The target was phosphoglycerate mutase from Lactobacillaceae.

Target sequence: MKRITLYLVRHGQTFFNRYNRMQGWSDSPLTEKGIADAELAGKQLSKVNFAQAYSSDRSRAMDTAKIILKKSFYLDTPYTITPHFREEFYGYYEGEDSAKAWYMTGASHDAKTFKEIITKYSLDASKDFMKEADPFNDAENAAEYWARVGKGFKQIRSECSDGDNVLMVSHGTTIRSIVGKFGNGQFDVTVSPMNGSITKVVLTDEGVTVQSYNELTL

Starting minibinder: MSKVKFLRKLAPRVLAELGDNREGLELLREFLRLVYEEGLTYDQALKVIAAKNPRIAAIIRKHVEEVERE

In silico complex, binder last:
Amino acid sequence: MKRITLYLVRHGQTFFNRYNRMQGWSDSPLTEKGIADAELAGKQLSKVNFAQAYSSDRSRAMDTAKIILKKSFYLDTPYTITPHFREEFYGYYEGEDSAKAWYMTGASHDAKTFKEIITKYSLDASKDFMKEADPFNDAENAAEYWARVGKGFKQIRSECSDGDNVLMVSHGTTIRSIVGKFGNGQFDVTVSPMNGSITKVVLTDEGVTVQSYNELTL
Amino acid sequence: MSKVKFLRKLAPRVLAELGDNREGLELLREFLRLVYEEGLTYDQALKVIAAKNPRIAAIIRKHVEEVERE
Repeated sequence: MKRITLYLVRHGQTFFNRYNRMQGWSDSPLTEKGIADAELAGKQLSKVNFAQAYSSDRSRAMDTAKIILKKSFYLDTPYTITPHFREEFYGYYEGEDSAKAWYMTGASHDAKTFKEIITKYSLDASKDFMKEADPFNDAENAAEYWARVGKGFKQIRSECSDGDNVLMVSHGTTIRSIVGKFGNGQFDVTVSPMNGSITKVVLTDEGVTVQSYNELTL
Repeated sequence: MSKVKFLRKLAPRVLAELGDNREGLELLREFLRLVYEEGLTYDQALKVIAAKNPRIAAIIRKHVEEVERE
């Protein structure tokens, strides 16, 4: 049975994170703290022999991955950019004030904040509600989101080997959603993963299991 | 064997011996930079490291020689 250990890292802090703005497929630069977040993650991961490294194709994830790999004692790790581990697409709400976007998203469901939506309903429901609230219906719903992420798991399974440690620099809601779906209720996904945090997931031929969530140190 | 493959085989051996020795880890990083980025031979890089810390240089040299014999 193939076993791949996937090290999911949330990119460093960005300006949209600091301004509390919706940031899915839209992008903003890493802040100085964001660079420090990536350097700390790189230090923690520097002794891990990654067989493969991946990031989403958003500049904030790519910049974080490059900083992490620069810290590695393992030279010239193969690095692949993939669209499959992007953050959720928020459609019309990309770049909008996050409190306003989540208020609009939850209004018809008697919820005012993202935390209320996920507590009262679920992380998947938050994706469905965002698409409903999007006047252009462009946002990803849960089904579309999981189809894309599922292609990402298929990509890693096909490109990596049994026993491999694999780096994946991805995004807060994507990491949180994976942990929510596959963590068997063992992790508090009402808590957002910190920028630069490390989440460990094991991919097998048949499944996904969560080993740890939202750790700044190994 | 290529330089990258050699250095990737070397790293875990030296890391295991250095543990959390901060100076040792910094000097291993410098050794790798001198060889990979600046193109020094292993002997040239080891002389640079030895000028800074002969004990760390000896650890790295031991493992270079062991990997070379494989």

All structures and binding effects described here were computed, and none were measured.

## Variant 1: R29Q/L32D

Within the binder's second helix, R29Q/L32D sharply decreased predicted affinity. In the starting template, both residues lay against target Phe73, and Arg29 also hydrogen-bonded to the backbone of target Lys71. The variant could not be placed reliably. Burying a carboxylate beside an aromatic ring was plausibly costly, though either swap could have contributed.

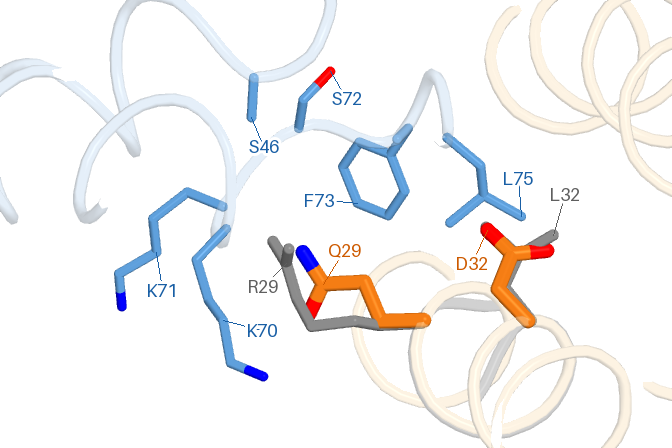
R29Q/L32D overlaid on the template's pose near target Lys71 and Phe73, with old side chains gray, new ones orange and target residues blue. In every panel, a dashed line is a polar contact in that particular model; only those that persist from model to model count as bonds in the text.

## Variant 2: R8L/L15V

R8L/L15V, in helix 1, rendered the modelled binder far less sticky. Arg8 had hydrogen-bonded to the target at Asn49 and the backbone of Phe50 and Leu75, while Leu15 touched target Lys47 and Phe73. No dependable pose emerged, but a leucine side chain cannot make those bonds, and valine shortens the reach at position 15.

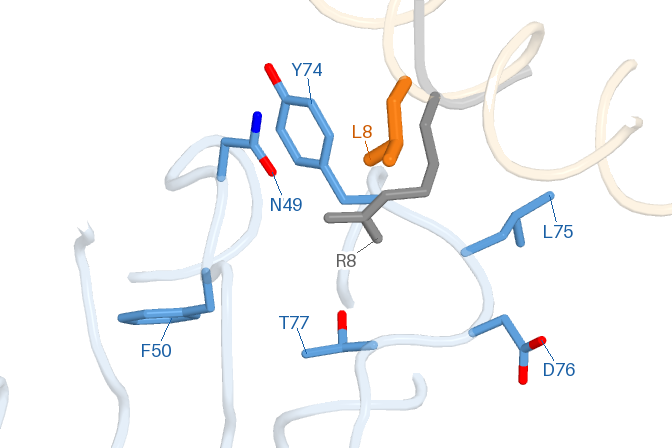
R8L overlaid on the template's pose near target Asn49, Phe50 and Leu75.

## Variant 3: R29M

The predicted effect of R29M on binding was strongly detrimental. Methionine could in principle still cover target Phe73, but could not replace arginine's bond to the target's Lys71 backbone. This template may have depended on that bond, although the variant's placement was too uncertain to tell.

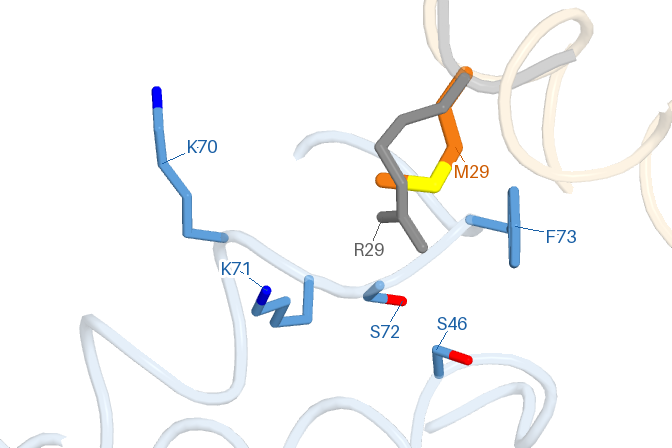
R29M overlaid on the template's pose near target Lys71 and Phe73.

## Variant 4: P12Y/L15W

P12Y/L15W was predicted to disfavor complex formation heavily. On helix 1, Pro12 had rested against target Tyr74, and Leu15 against target Lys47 and Phe73. Two bulky rings may have crowded this face, but there was no trustworthy pose to check.

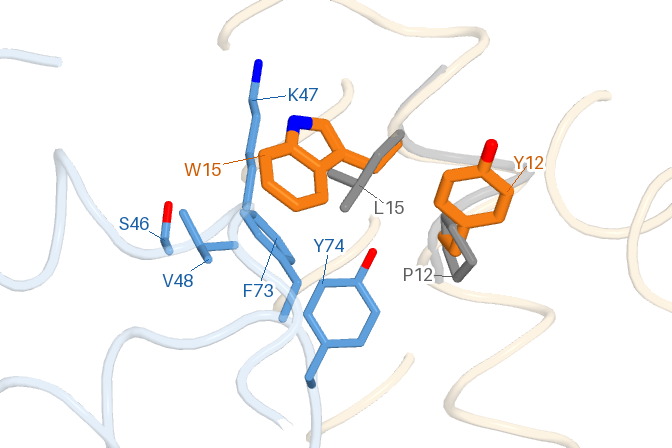
P12Y/L15W overlaid on the template's pose near target Lys47, Phe73 and Tyr74.

## Variant 5: L25F

Within helix 2, L25F greatly decreased computed affinity. Phenylalanine met target Lys47 and Phe73 as leucine had, but that lysine lost both its hydrogen bond to the binder's Gly19 backbone and its salt bridge with binder Asp20. The larger ring probably disturbed the lysine's fit against this loop.

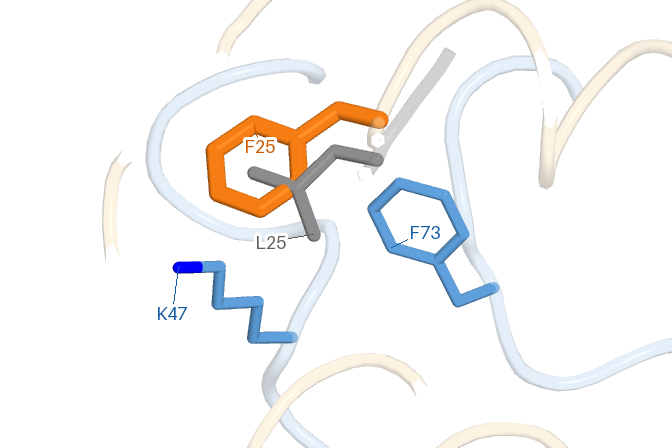
L25F beside target Lys47 and Phe73.

## Variant 6: L15Y

L15Y alone made the binder much less sticky in the prediction. Leucine's contacts with target Lys47 and Phe73 gave way to an uncertain pose, suggesting that this spot could not accommodate a long, rigid phenol.

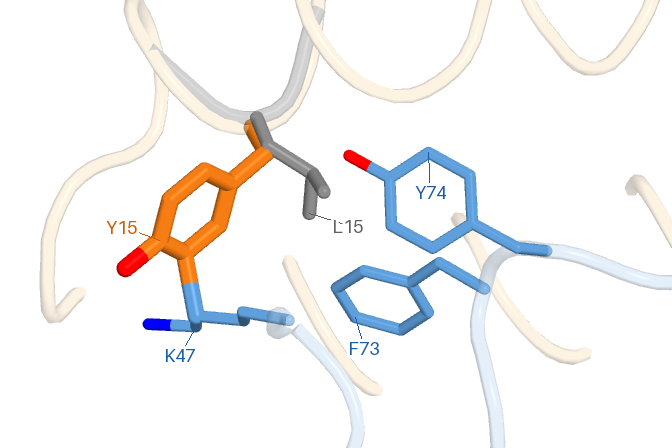
L15Y beside target Lys47, Phe73 and Tyr74.

## Variant 7: L15V/L32F

The computed effect of L15V/L32F was severely detrimental. The two leucines had reached target Phe73 from separate helices. Shrinking one and enlarging the other may have spoiled the ring's seat, though no reliable complex showed how.

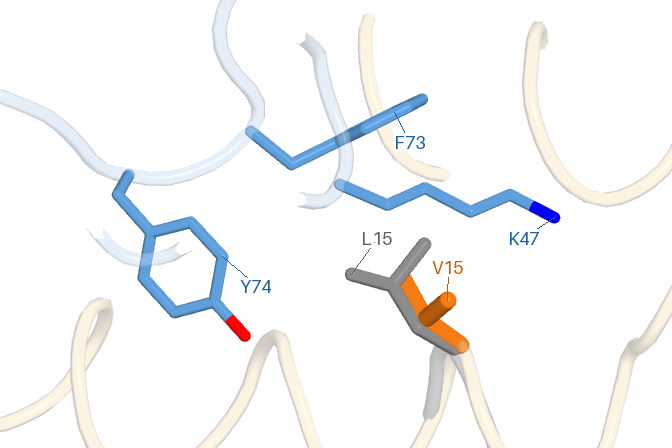
L15V overlaid on the template's pose near target Lys47 and Phe73.

## Variant 8: L32I/Y42I

L32I/Y42I was predicted to leave complex formation essentially unaffected, so the starting design remained the template. Ile32 touched target Leu75 instead of Phe73, apparently an even hydrophobic trade. Binder position 42, in helix 3, made no consistent target contact with either side chain.

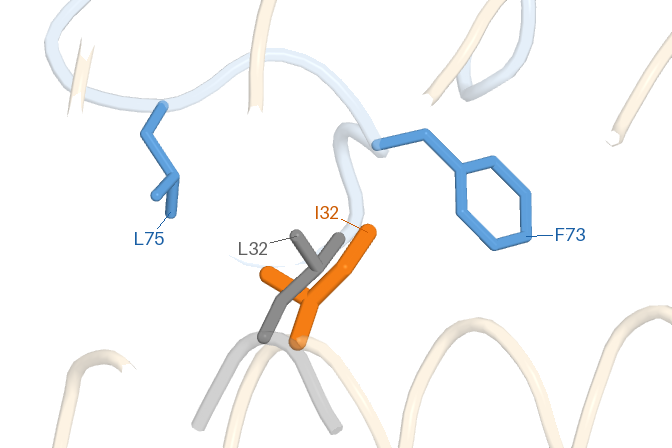
L32I beside target Phe73 and Leu75.

## Variant 9: L15I/R29K

L15I/R29K steeply decreased the binder's predicted affinity. Both original residues had contacted target Phe73, and the variant found no convincing pose. Although hydrophobicity and charge were preserved, isoleucine branches closer to the backbone, and lysine may not have reproduced arginine's bond to target Lys71.

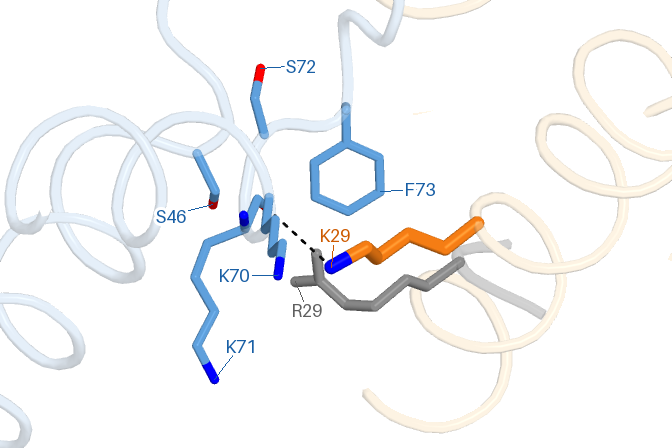
R29K beside target Lys71 and Phe73.

## Variant 10: Y36I

Y36I, in helix 2, left the modelled binder less sticky. Isoleucine kept tyrosine's contact with target Leu75, but perhaps covered it less fully. Neighboring binder Glu37 also lost its salt bridge with target Lys70, though that need not have caused the decline.

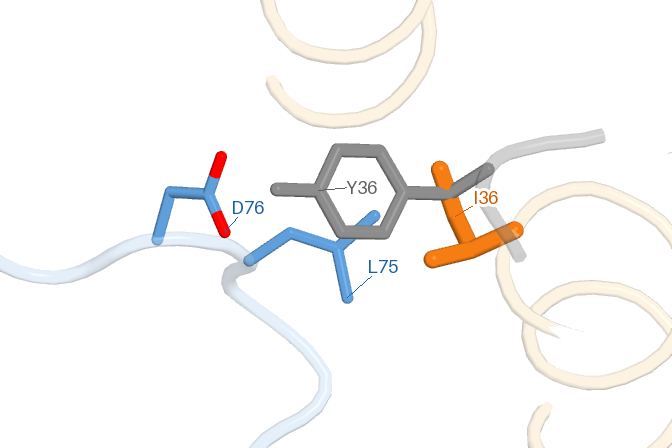
Y36I beside target Leu75 and Asp76.

## Variant 11: R22A

The predicted effect of R22A was favorable, and this variant became the template. Arg22, in helix 2, had held a positive charge near target Lys43, whereas alanine made no lasting contact. Relieving that repulsion likely explained the gain, which came despite losing the bridge between binder Glu37 and target Lys70.

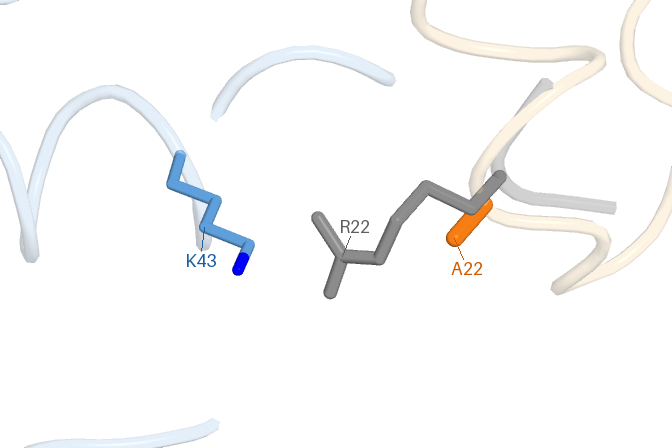
R22A beside target Lys43.

## Variant 12: R8N

R8N was predicted to favor complex formation and joined R22A in the template. Asparagine gave up arginine's hydrogen bond to target Asn49, kept the one to the target's Leu75 backbone, and settled against target Tyr74 and Leu75. The short amide seemed to combine backbone bonding with closer packing.

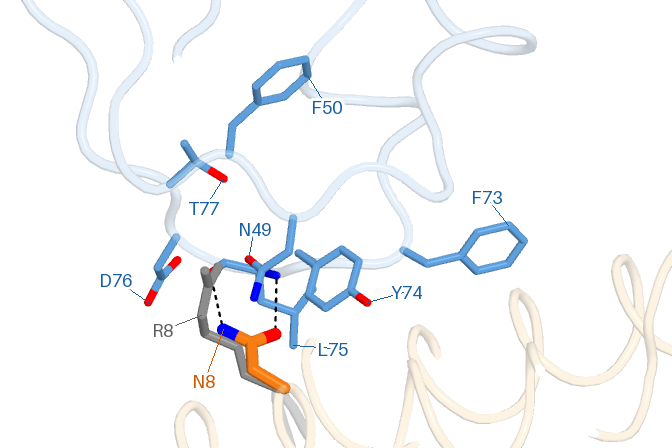
R8N beside target Asn49, Tyr74 and Leu75.

## Variant 13: R29M/L32I

Within helix 2, R29M/L32I increased computed affinity, and both swaps were carried forward. Met29 stayed against target Phe73 without arginine's bond to Lys71, while position 32 switched from target Phe73 to Leu75, so each met a nonpolar partner.

On the starting template, R29M alone had fared very badly, and L32I with Y42I had been neutral. Either Ile32 or the inherited R22A and R8N may have made the backbone bond dispensable, but the contacts did not settle which.

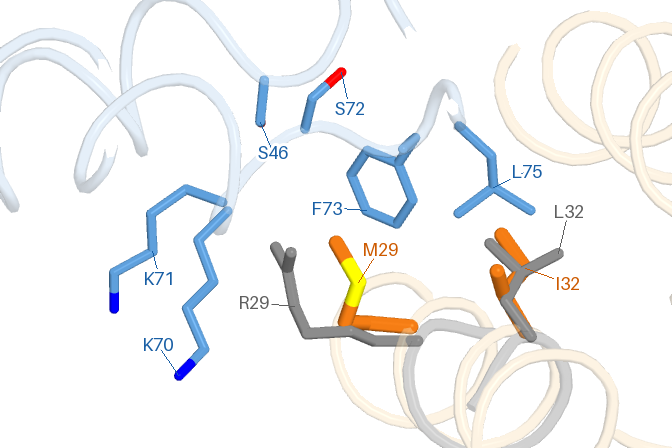
R29M/L32I beside target Lys71, Phe73 and Leu75.

## Variant 14: L7E/L15F

L7E/L15F rendered the modelled binder far less sticky than the template. In helix 1, Leu7 had covered target Leu75, and Leu15 had met target Lys47 and Phe73. With the pose unresolved, both a charge against nonpolar surface and extra bulk at position 15 remained plausible causes.

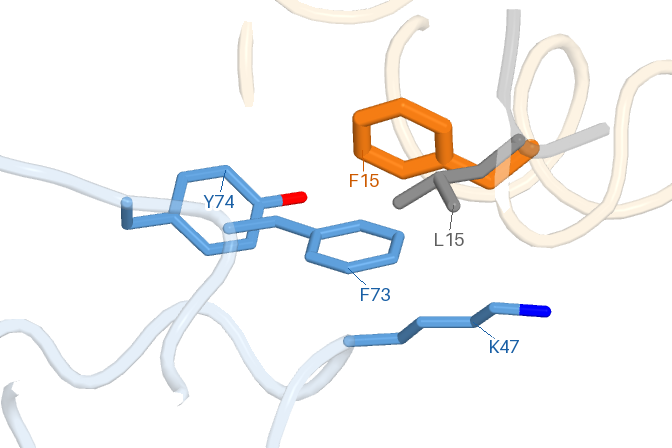
L15F beside target Lys47, Phe73 and Tyr74.

## Variant 15: L7Q/L28I

The effect of L7Q/L28I on predicted binding was highly detrimental. Leu7 had touched target Leu75, and Leu28, in helix 2, target Phe73. Added polarity at one site or altered branching at the other could have loosened the packing, but the variant had no well-defined placement.

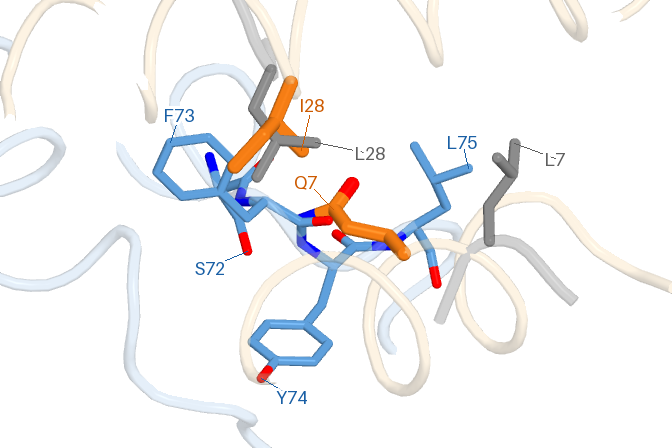
L7Q/L28I overlaid on the template's pose near target Phe73 and Leu75.

## Variant 16: A22E/K47D

A22E/K47D was predicted to favor complex formation and became the template. Where alanine had made no persistent contact, Glu22 formed a salt bridge with target Lys43. Binder Arg33 also gained a hydrogen bond to the target's Lys70 backbone.

The binder's own residue 47, in helix 3, had no regular target partner as lysine or aspartate. That made Glu22 the likelier contributor, although the swaps were not tested separately.

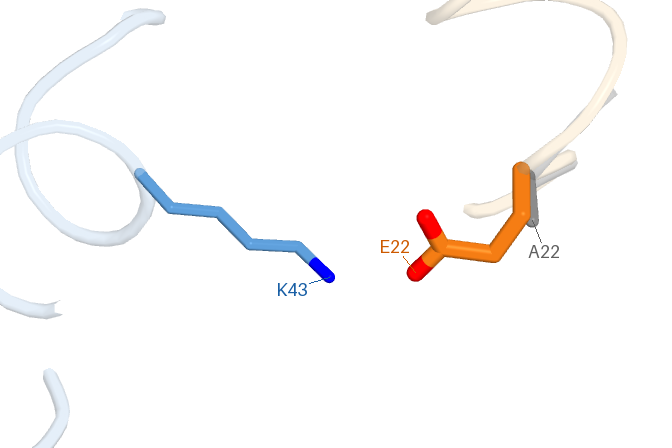
A22E beside target Lys43.

## Variant 17: N8W/Y36L

N8W/Y36L greatly decreased the binder's predicted affinity. Asn8 had nestled against target Tyr74 and Leu75 and bonded to the latter's backbone. In this template, Tyr36 both touched target Leu75 and hydrogen-bonded to target Asp76. The replacements probably forfeited those bonds, and tryptophan may have been too large, but no credible pose confirmed it.

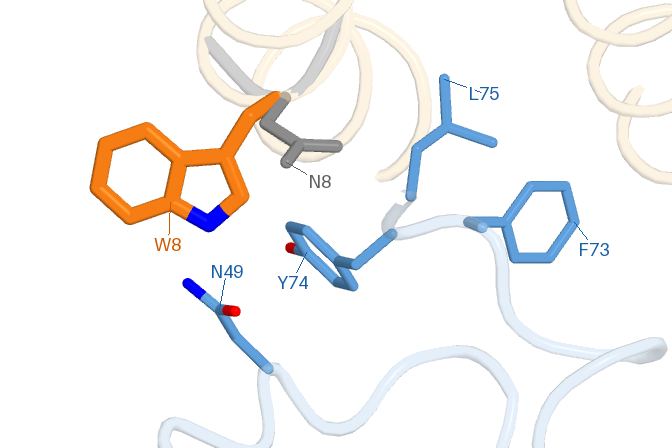
N8W overlaid on the template's pose near target Tyr74 and Leu75.

## What the predictions favored

Variant 16 was the best overall, with predicted binding far better than the start. It carried R8N/R22E/R29M/L32I/K47D.

Final sequence: MSKVKFLNKLAPRVLAELGDNEEGLELLMEFIRLVYEEGLTYDQALDVIAAKNPRIAAIIRKHVEEVERE

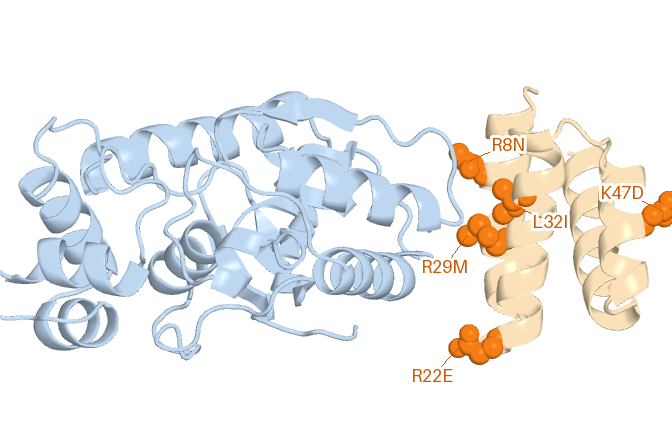
The final complex, with the target pale blue, the binder pale orange and side chains that differ from the start as orange spheres.

The predictions favored a closely fitted hydrophobic face around the target's loop residues Phe73, Tyr74 and Leu75. Binder Leu15, Leu25, Leu28 and Met29 surrounded Phe73, Pro12 met Tyr74, and Val4, Leu7, Ile32 and Tyr36 covered Leu75. Methionine at 29 was favored only in the company of other swaps.

Around that face, they favored matched polar groups: a short amide at binder position 8 for the target's Leu75 backbone, the Gly19 backbone and Asp20 for target Lys47, tyrosine at 36 for target Asp76, and a small neutral or acidic residue at 22 opposite target Lys43.

They argued most directly against aromatic bulk at binder positions 15 and 25, positive charge at 22, and isoleucine at 36. Less certainly, because the swaps came in pairs, they also disfavored polar residues at 7 or 32, hydrophobic ones at 8, tyrosine at 12, and branching near the backbone at 15 or 28.